The target is Serine/threonine-protein kinase N2-like, from Xenopus laevis.

Target sequence: MGAKVCGISCRHRHTETVDISQSFEFLGPSVSMGKYLLDTKQELLINIKKEMRIAAGAEKLFHVTKDRKTRARVKELWNSSEKKVKDLYTSLHKLNEEIVQWREEENAPGEIQYNSL

Starting minibinder: NDEDSLLSGGPPTAADKAELRRIIRRLLDFRQEFKNIFAILGNSPADKRTDRRIRGIIEYALRLTRDKLAQ

Predicted structure:
């Protein structure tokens, strides 16, 4: 069963200017999918940590700022960052489900014979 | 109260000035912290927009605080 499809038109590697991508080495089709999923998870975790730091900073800025205009702008930043954190955790949950499914499909030699999936 | 407000009313008292200087130091620390956060990320348009937004907020707050301190 080699690669999943004849076209090899599945996932593109995202090789744009991302620091993480400079460290990656292409290791082959099946290993590439596992590597891709785990590297994507690591990127999500990094972005979650960053966004939580932004949200925490916005909270601290709100306590330091005194003028109404700046407090409103900081509150908008805080709300935006909390929404981004929530969305990132949703993405992380979905990615974890994809990783579980990938591992199960890797270990399911009879998956070609679908019955009622 | 309004007389103790750091940014309202007349000239700041000596205690107000001390607090304004503390606020300036904290704003400069936040500016550096956010700069460090964005230095780890690439130059995506979304990251650049967020970076500019945060810098704008901090620079505006610094200007207001410094202007009050100078009264």
């Amino acid at each position: 069963m080699g690669a999943k499809v004849c076209g090899i038109s599945c996932r593109h590697r995202h090789t744009e200017t991302v620091d993480i991508s400079q460290s990656f080495e292409f290791l082959g089709p099946s290993v590439s999918m596992g590597k891709y999923l785990l590297d994507t998870k690591q990127e999500l975790l990094i972005n979650i940590k960053k966004e939580m730091r932004i949200a925490a900073g916005a909270e601290k800025l709100f306590h330091v700022t005194k003028d109404r205009k700046t407090r409103a702008r900081v509150k908008e930043l805080w709300n935006s960052s909390e929404k981004k954190v929530k969305d990132l955790y949703t993405s992380l949950h979905k990615l974890n489900e994809e990783i579980v499914q990938w591992r199960e499909e890797e270990n399911a030699p009879g998956e070609i014979q679908y019955n009622s999936l | 109260n309004d007389e103790d407000s750091l940014l309202s009313g007349g000239p700041p008292t000596a205690a107000d000035k001390a607090e304004l200087r503390r606020i300036i130091r904290r704003l400069l620390d936040f500016r550096q912290e956010f700069k460090n956060i964005f230095a780890i990320l690439g130059n995506s348009p979304a990251d650049k927009r967020t970076d500019r937004r945060i810098r704008g907020i901090i620079e505006y707050a610094l200007r207001l605080t410094r202007d009050k301190l100078a009264q």

All structures and binding outcomes here are computed predictions, not laboratory measurements.

Does Glu33Ser make a worse binder than the starting design? Yes, it is predicted to bind far worse. Glu33, in the binder's first helix, has no steady contact with the target, yet the mutant cannot be placed with confidence. The contacts don't explain this, though serine may support the helix less well than glutamate. The starting design remains the template, the best design so far and the one each new mutant is made from.

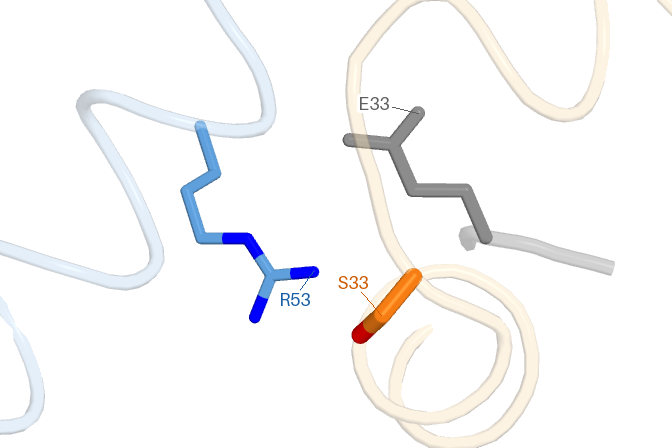
Glu33Ser on the template's pose near target Arg53, with the old side chain gray, the new one orange and target residues blue. Each close-up shows one of several predicted models, with close polar atoms joined by dashes; the text follows the consensus of the predictions, so the two can differ.

Is Ile57Asp a gain, a loss or a wash? A large predicted loss. Ile57, in the binder's second helix, rests against target Arg73, and with aspartate no reliable binding mode emerges. An acid beside an arginine sounds attractive, but this contact probably depends on the arginine's hydrocarbon stem, which isoleucine suits better.

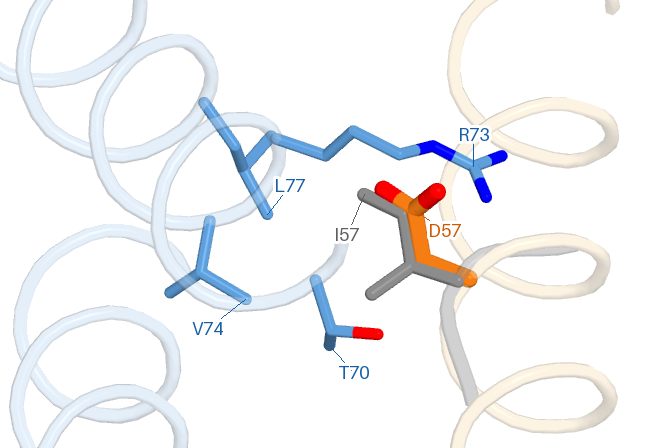
Ile57Asp on the template's pose, with target Thr70, Arg73, Val74 and Leu77.

Does Phe34Trp do anything to binding? Yes, it greatly weakens predicted binding. Phe34, in the binder's first helix, lies against target Ile54 and Gly57, while the mutant's placement is uncertain. Glycine leaves room on a helix surface for a neighbor's ring, and tryptophan may be too large for that space.

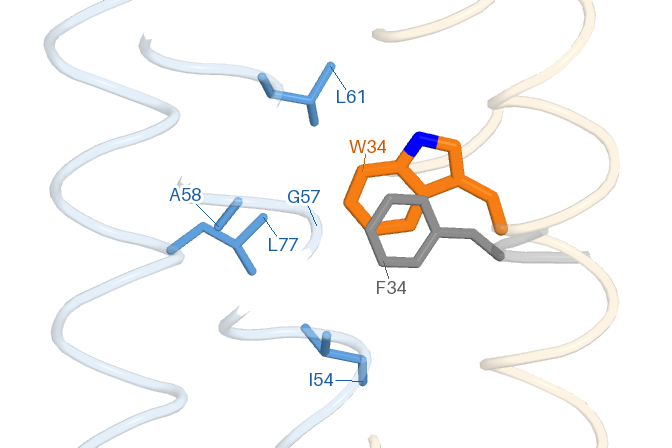
Phe34Trp on the template's pose, with target Ile54, Gly57, Ala58, Leu61 and Leu77.

Is the binder worse off after Arg26Met? Yes, its computed binding is far worse. Arg26 in the first helix leans on target Val64, and the methionine version has no dependable fit. Methionine ought to suit a valine, so that contact alone doesn't account for the result.

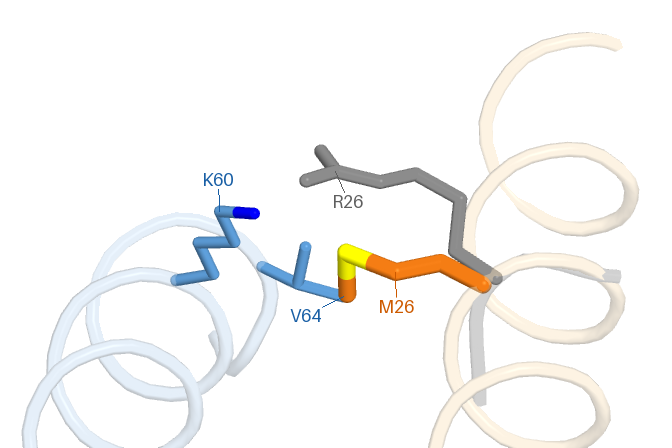
Arg26Met on the template's pose, with target Lys60 and Val64.

What about Phe34Leu: gain, loss or wash? A large loss in modelled binding, with no convincing complex. Leucine keeps the position hydrophobic, but it probably cannot cover target Ile54 and Gly57 as the flat phenyl ring does.

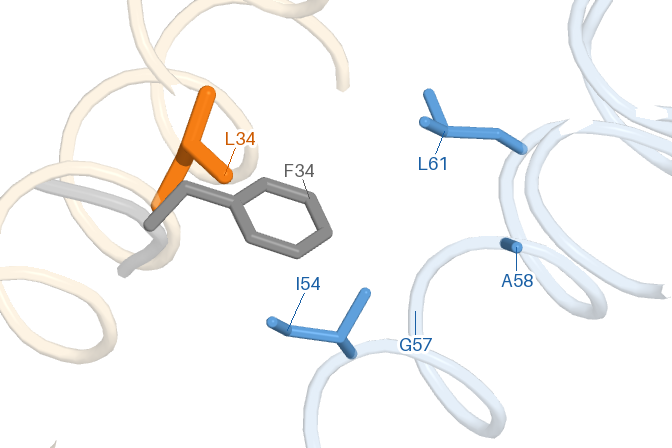
Phe34Leu on the template's pose, with target Ile54, Gly57, Ala58 and Leu61.

Does Leu64Glu affect binding at all? Yes, it is predicted to weaken it. Leu64, in the binder's second helix, sits against Asp67 in a target loop. Glutamate puts a negative charge beside that aspartate, and the two likely repel. Binder Leu7 also loses touch with target Asp67, and binder Leu27 with target Val64.

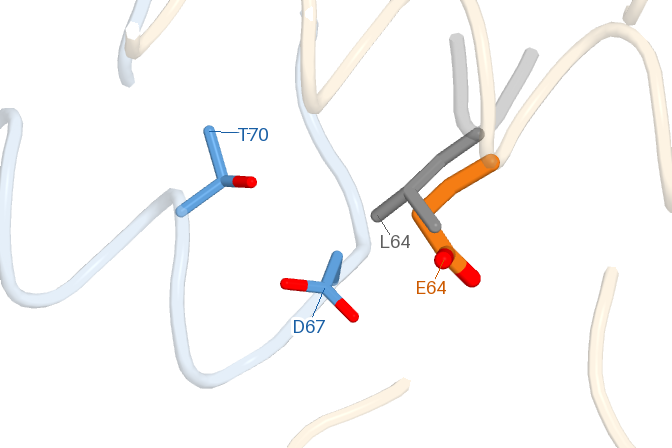
Leu64Glu, with target Asp67 and Thr70.

Does the Phe34Asn mutant bind worse than the template? Yes, far worse in the prediction, which no longer settles on a clear pose. Small, polar asparagine is a poor substitute for a ring against target Ile54 and Gly57. Together with tryptophan and leucine, it suggests that this site needs phenylalanine's shape as well as its hydrophobicity.

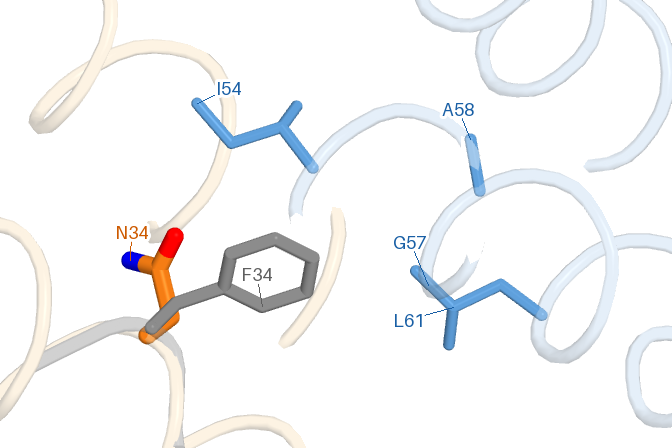
Phe34Asn on the template's pose, with target Ile54, Gly57, Ala58 and Leu61.

A quick check on Asp47Gly: gain, loss or wash? A large computed loss. Asp47, in the binder's second helix, forms a salt bridge with target Lys50, and the mutant has no trustworthy placement. Glycine removes the charge and may also loosen the helix.

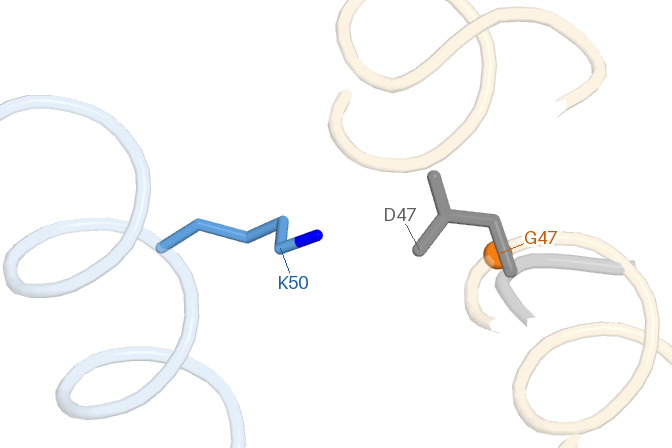
Asp47Gly on the template's pose, with target Lys50.

Does Asp47Thr change binding? Yes, predicted binding falls sharply, and the pose is again in doubt. Threonine can form hydrogen bonds but cannot replace the salt bridge to target Lys50. Since both neutral replacements fare badly, the missing charge is the likeliest shared cause.

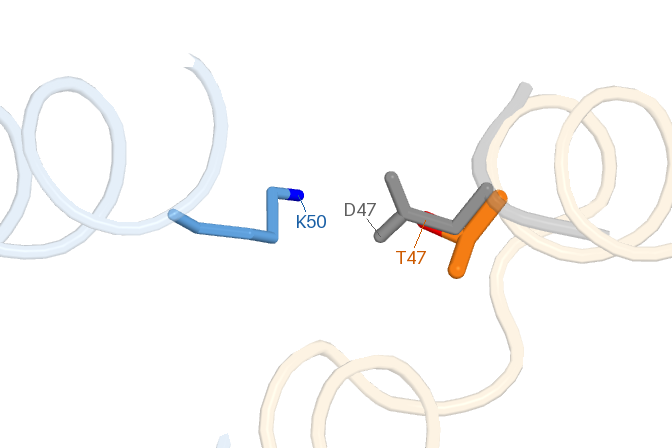
Asp47Thr on the template's pose, with target Lys50.

Is binding worse after Tyr60Phe? Yes, it is expected to be far worse. Tyr60, in the binder's second helix, lies along target Lys69, whereas phenylalanine only grazes target Asp67 and Thr70. The sole chemical difference is a hydroxyl group, which may help hold the ring in place on this polar patch.

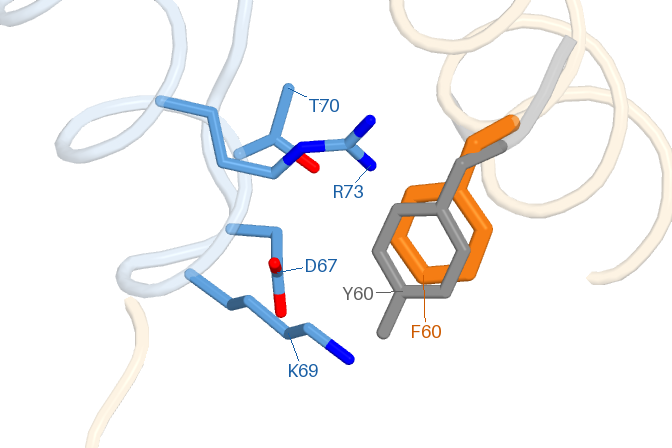
Tyr60Phe, with target Asp67, Lys69, Thr70 and Arg73.

Does Leu27Val come out as a gain, a loss or a wash? A large predicted loss. Leu27 is among the first-helix side chains surrounding target Val64, and with valine the complex becomes uncertain. The shorter side chain may not reach its partner, and its branching is less favorable in a helix.

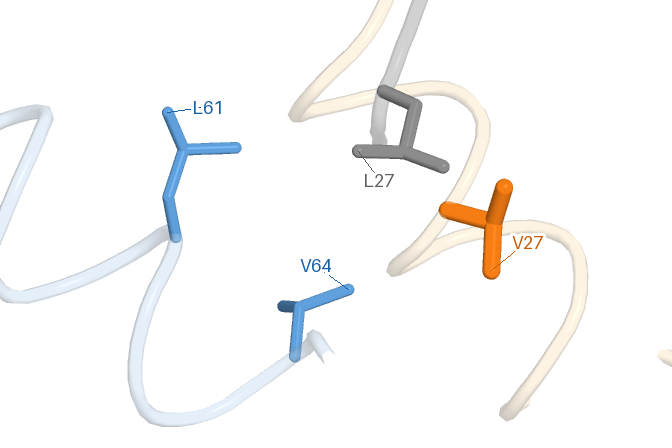
Leu27Val on the template's pose, with target Leu61 and Val64.

Does Ile40Glu do anything to binding? Yes, it greatly strengthens predicted binding. Ile40, at the end of the binder's first helix, has no steady partner on the target. Glutamate forms a salt bridge with target Arg53, and a backbone hydrogen bond links it to target Lys50. The gain plausibly comes from replacing an idle hydrophobic group with an acid beside a basic patch. This mutant becomes the template.

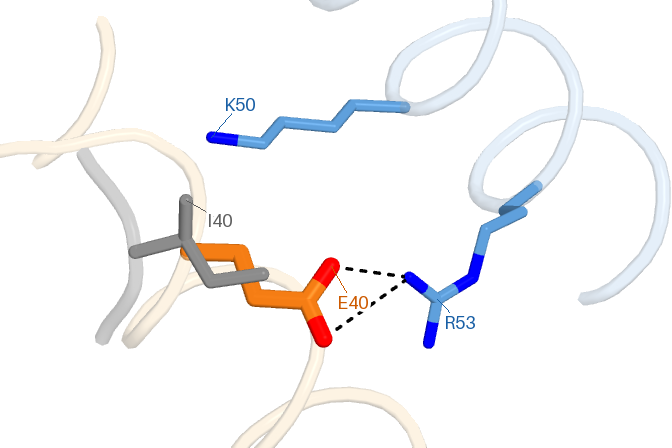
Ile40Glu, with target Lys50 and Arg53.

Does Ile37Glu leave the binder worse than the new template? Yes, modelled binding is far worse. Ile37 in the first helix nestles against target Arg53 and Ile54, while glutamate only brushes that arginine. Binder Glu40 loses its salt bridge, binder Phe34 loses target Gly57, and binder Phe30 trades target Val64 for Gly57. Even beside the basic patch, this position appears to need nonpolar packing that keeps its neighbors aligned.

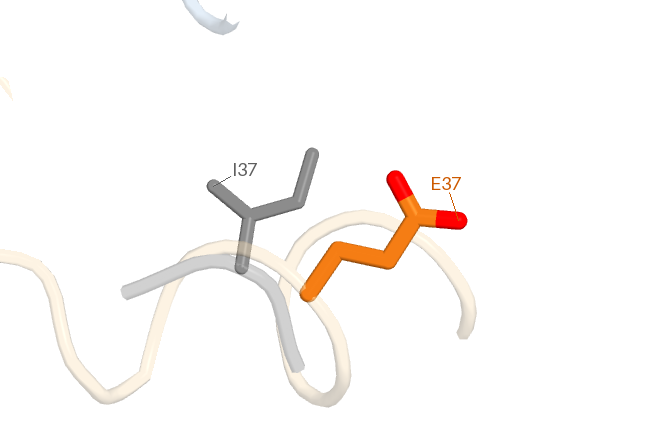
Ile37Glu, with the template laid onto the mutant's pose and no target residue near enough to draw.

Is Leu64Lys a gain, a loss or a wash? A predicted wash, so the template keeps leucine. Lysine rests against target Asp67 much as leucine does. Elsewhere, binder Ala61 meets target Thr70, and binder Glu3 touches target Arg68 while nearing the like charge of Asp67. Set beside the glutamate result, this suggests that position 64 tolerates a positive charge better than a negative one.

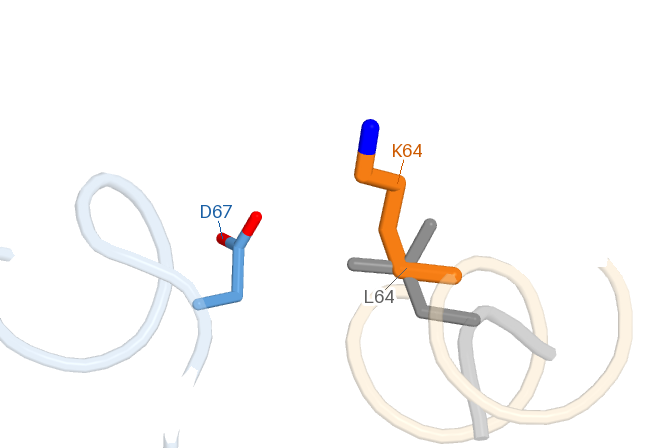
Leu64Lys, with target Asp67.

Does Leu7Ala matter for binding? Yes, it weakens computed binding severely. Leu7 reaches from a binder loop to target Lys66 and Asp67, and the alanine mutant finds no reliable arrangement. A methyl group is probably too short to cover this target loop.

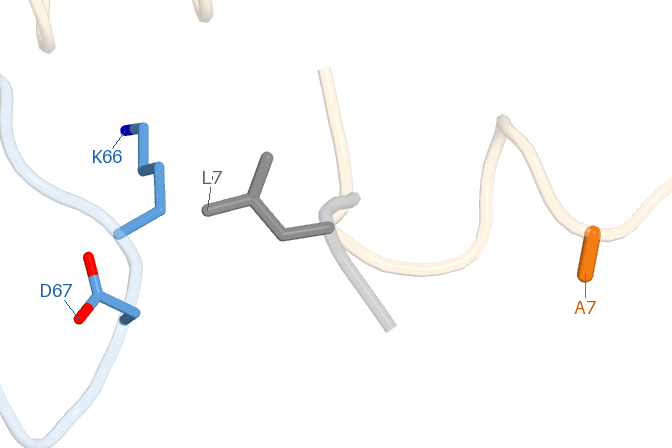
Leu7Ala on the template's pose, with target Lys66 and Asp67.

Is the binder worse after Leu41Ser? No, it is predicted to bind better. Leu41, in the loop between the binder's helices, presses against target Lys50, whereas serine makes a hydrogen bond to it. Binder Asn43 gains a hydrogen bond to the same lysine, and binder Ile37 and Phe38 now touch it too. The small polar side chain seems to let this region close around the lysine. Leu41Ser joins Ile40Glu in the template.

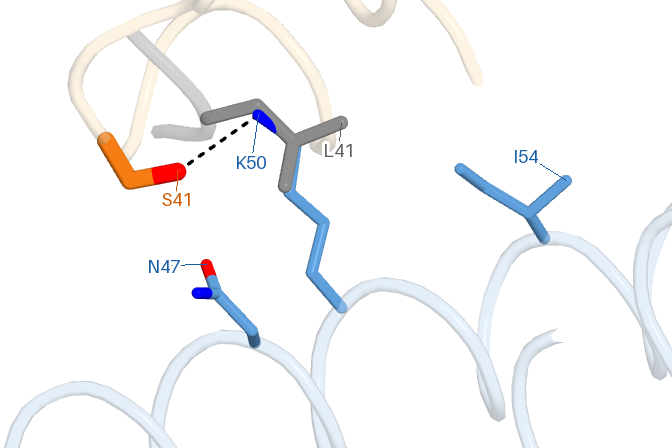
Leu41Ser, with target Asn47, Lys50 and Ile54.

What does Leu27Tyr bring: gain, loss or wash? A large predicted loss. Leucine's contact with target Val64 gives way to a poorly defined complex. With both smaller valine and bulkier tyrosine faring badly, the site appears closely matched to leucine's size and shape.

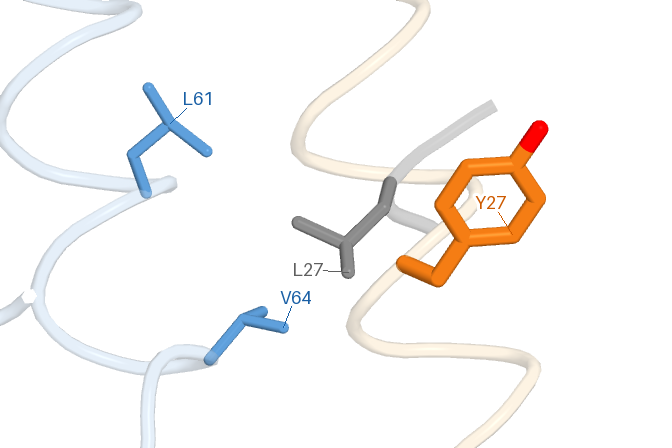
Leu27Tyr on the template's pose, with target Leu61 and Val64.

Does Asp4Lys do anything to binding? Not really, it is neutral in the prediction and is not carried forward. Asp4, in the binder's N-terminal loop, only skims target Lys66, and lysine there makes no lasting contact. The position probably engages the target too little for a charge reversal to matter.

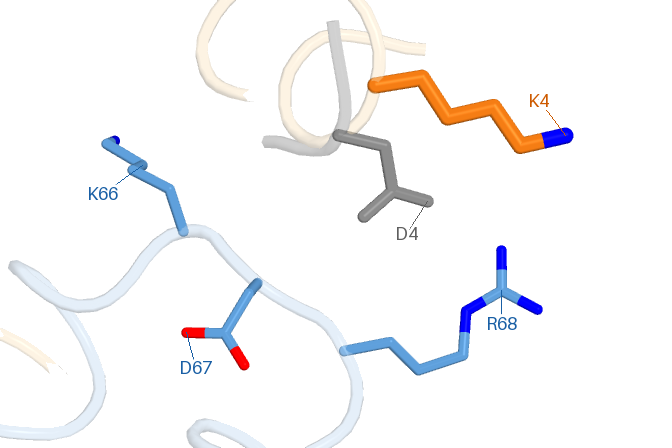
Asp4Lys, with target Lys66, Asp67 and Arg68.

The best design of the series is Ile40Glu/Leu41Ser, which has a confidently modelled interface and is predicted to bind far better than the start.

Its sequence: NDEDSLLSGGPPTAADKAELRRIIRRLLDFRQEFKNIFAESGNSPADKRTDRRIRGIIEYALRLTRDKLAQ

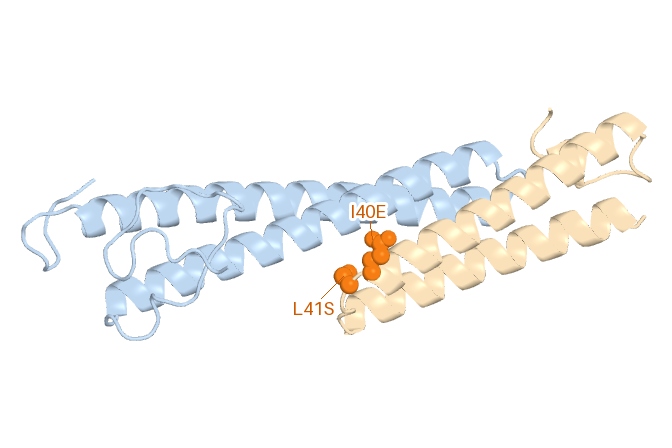
The whole final complex, with the target pale blue, the binder pale orange and the Ile40Glu/Leu41Ser side chains as orange spheres.

The predictions favor a binder with closely fitted nonpolar side chains along the target's Ile54, Gly57, Leu61 and Val64. On the binder, that means phenylalanine at 34, leucine at 27 and isoleucine at 37, with Arg26 also kept beside target Val64. Binder Ile23, Phe30, Phe38 and Ile58 share this surface, though no mutant tests them. Around the target's loop and the helix after it, the favored binder residues are leucine at 7, tyrosine at 60 and isoleucine at 57, while position 64 takes either leucine or lysine.

At the target's basic Lys50 and Arg53, the predictions favor acids at binder positions 40 and 47 and a small hydrogen-bonding residue, serine, at 41. They disfavor acids at the binder's packing positions 37 and 57, and at 64 beside target Asp67. They also argue against resizing binder residues 7, 27 and 34, removing the hydroxyl of Tyr60, or assuming that a residue such as Glu33 is free to change because it has no steady contact with the target.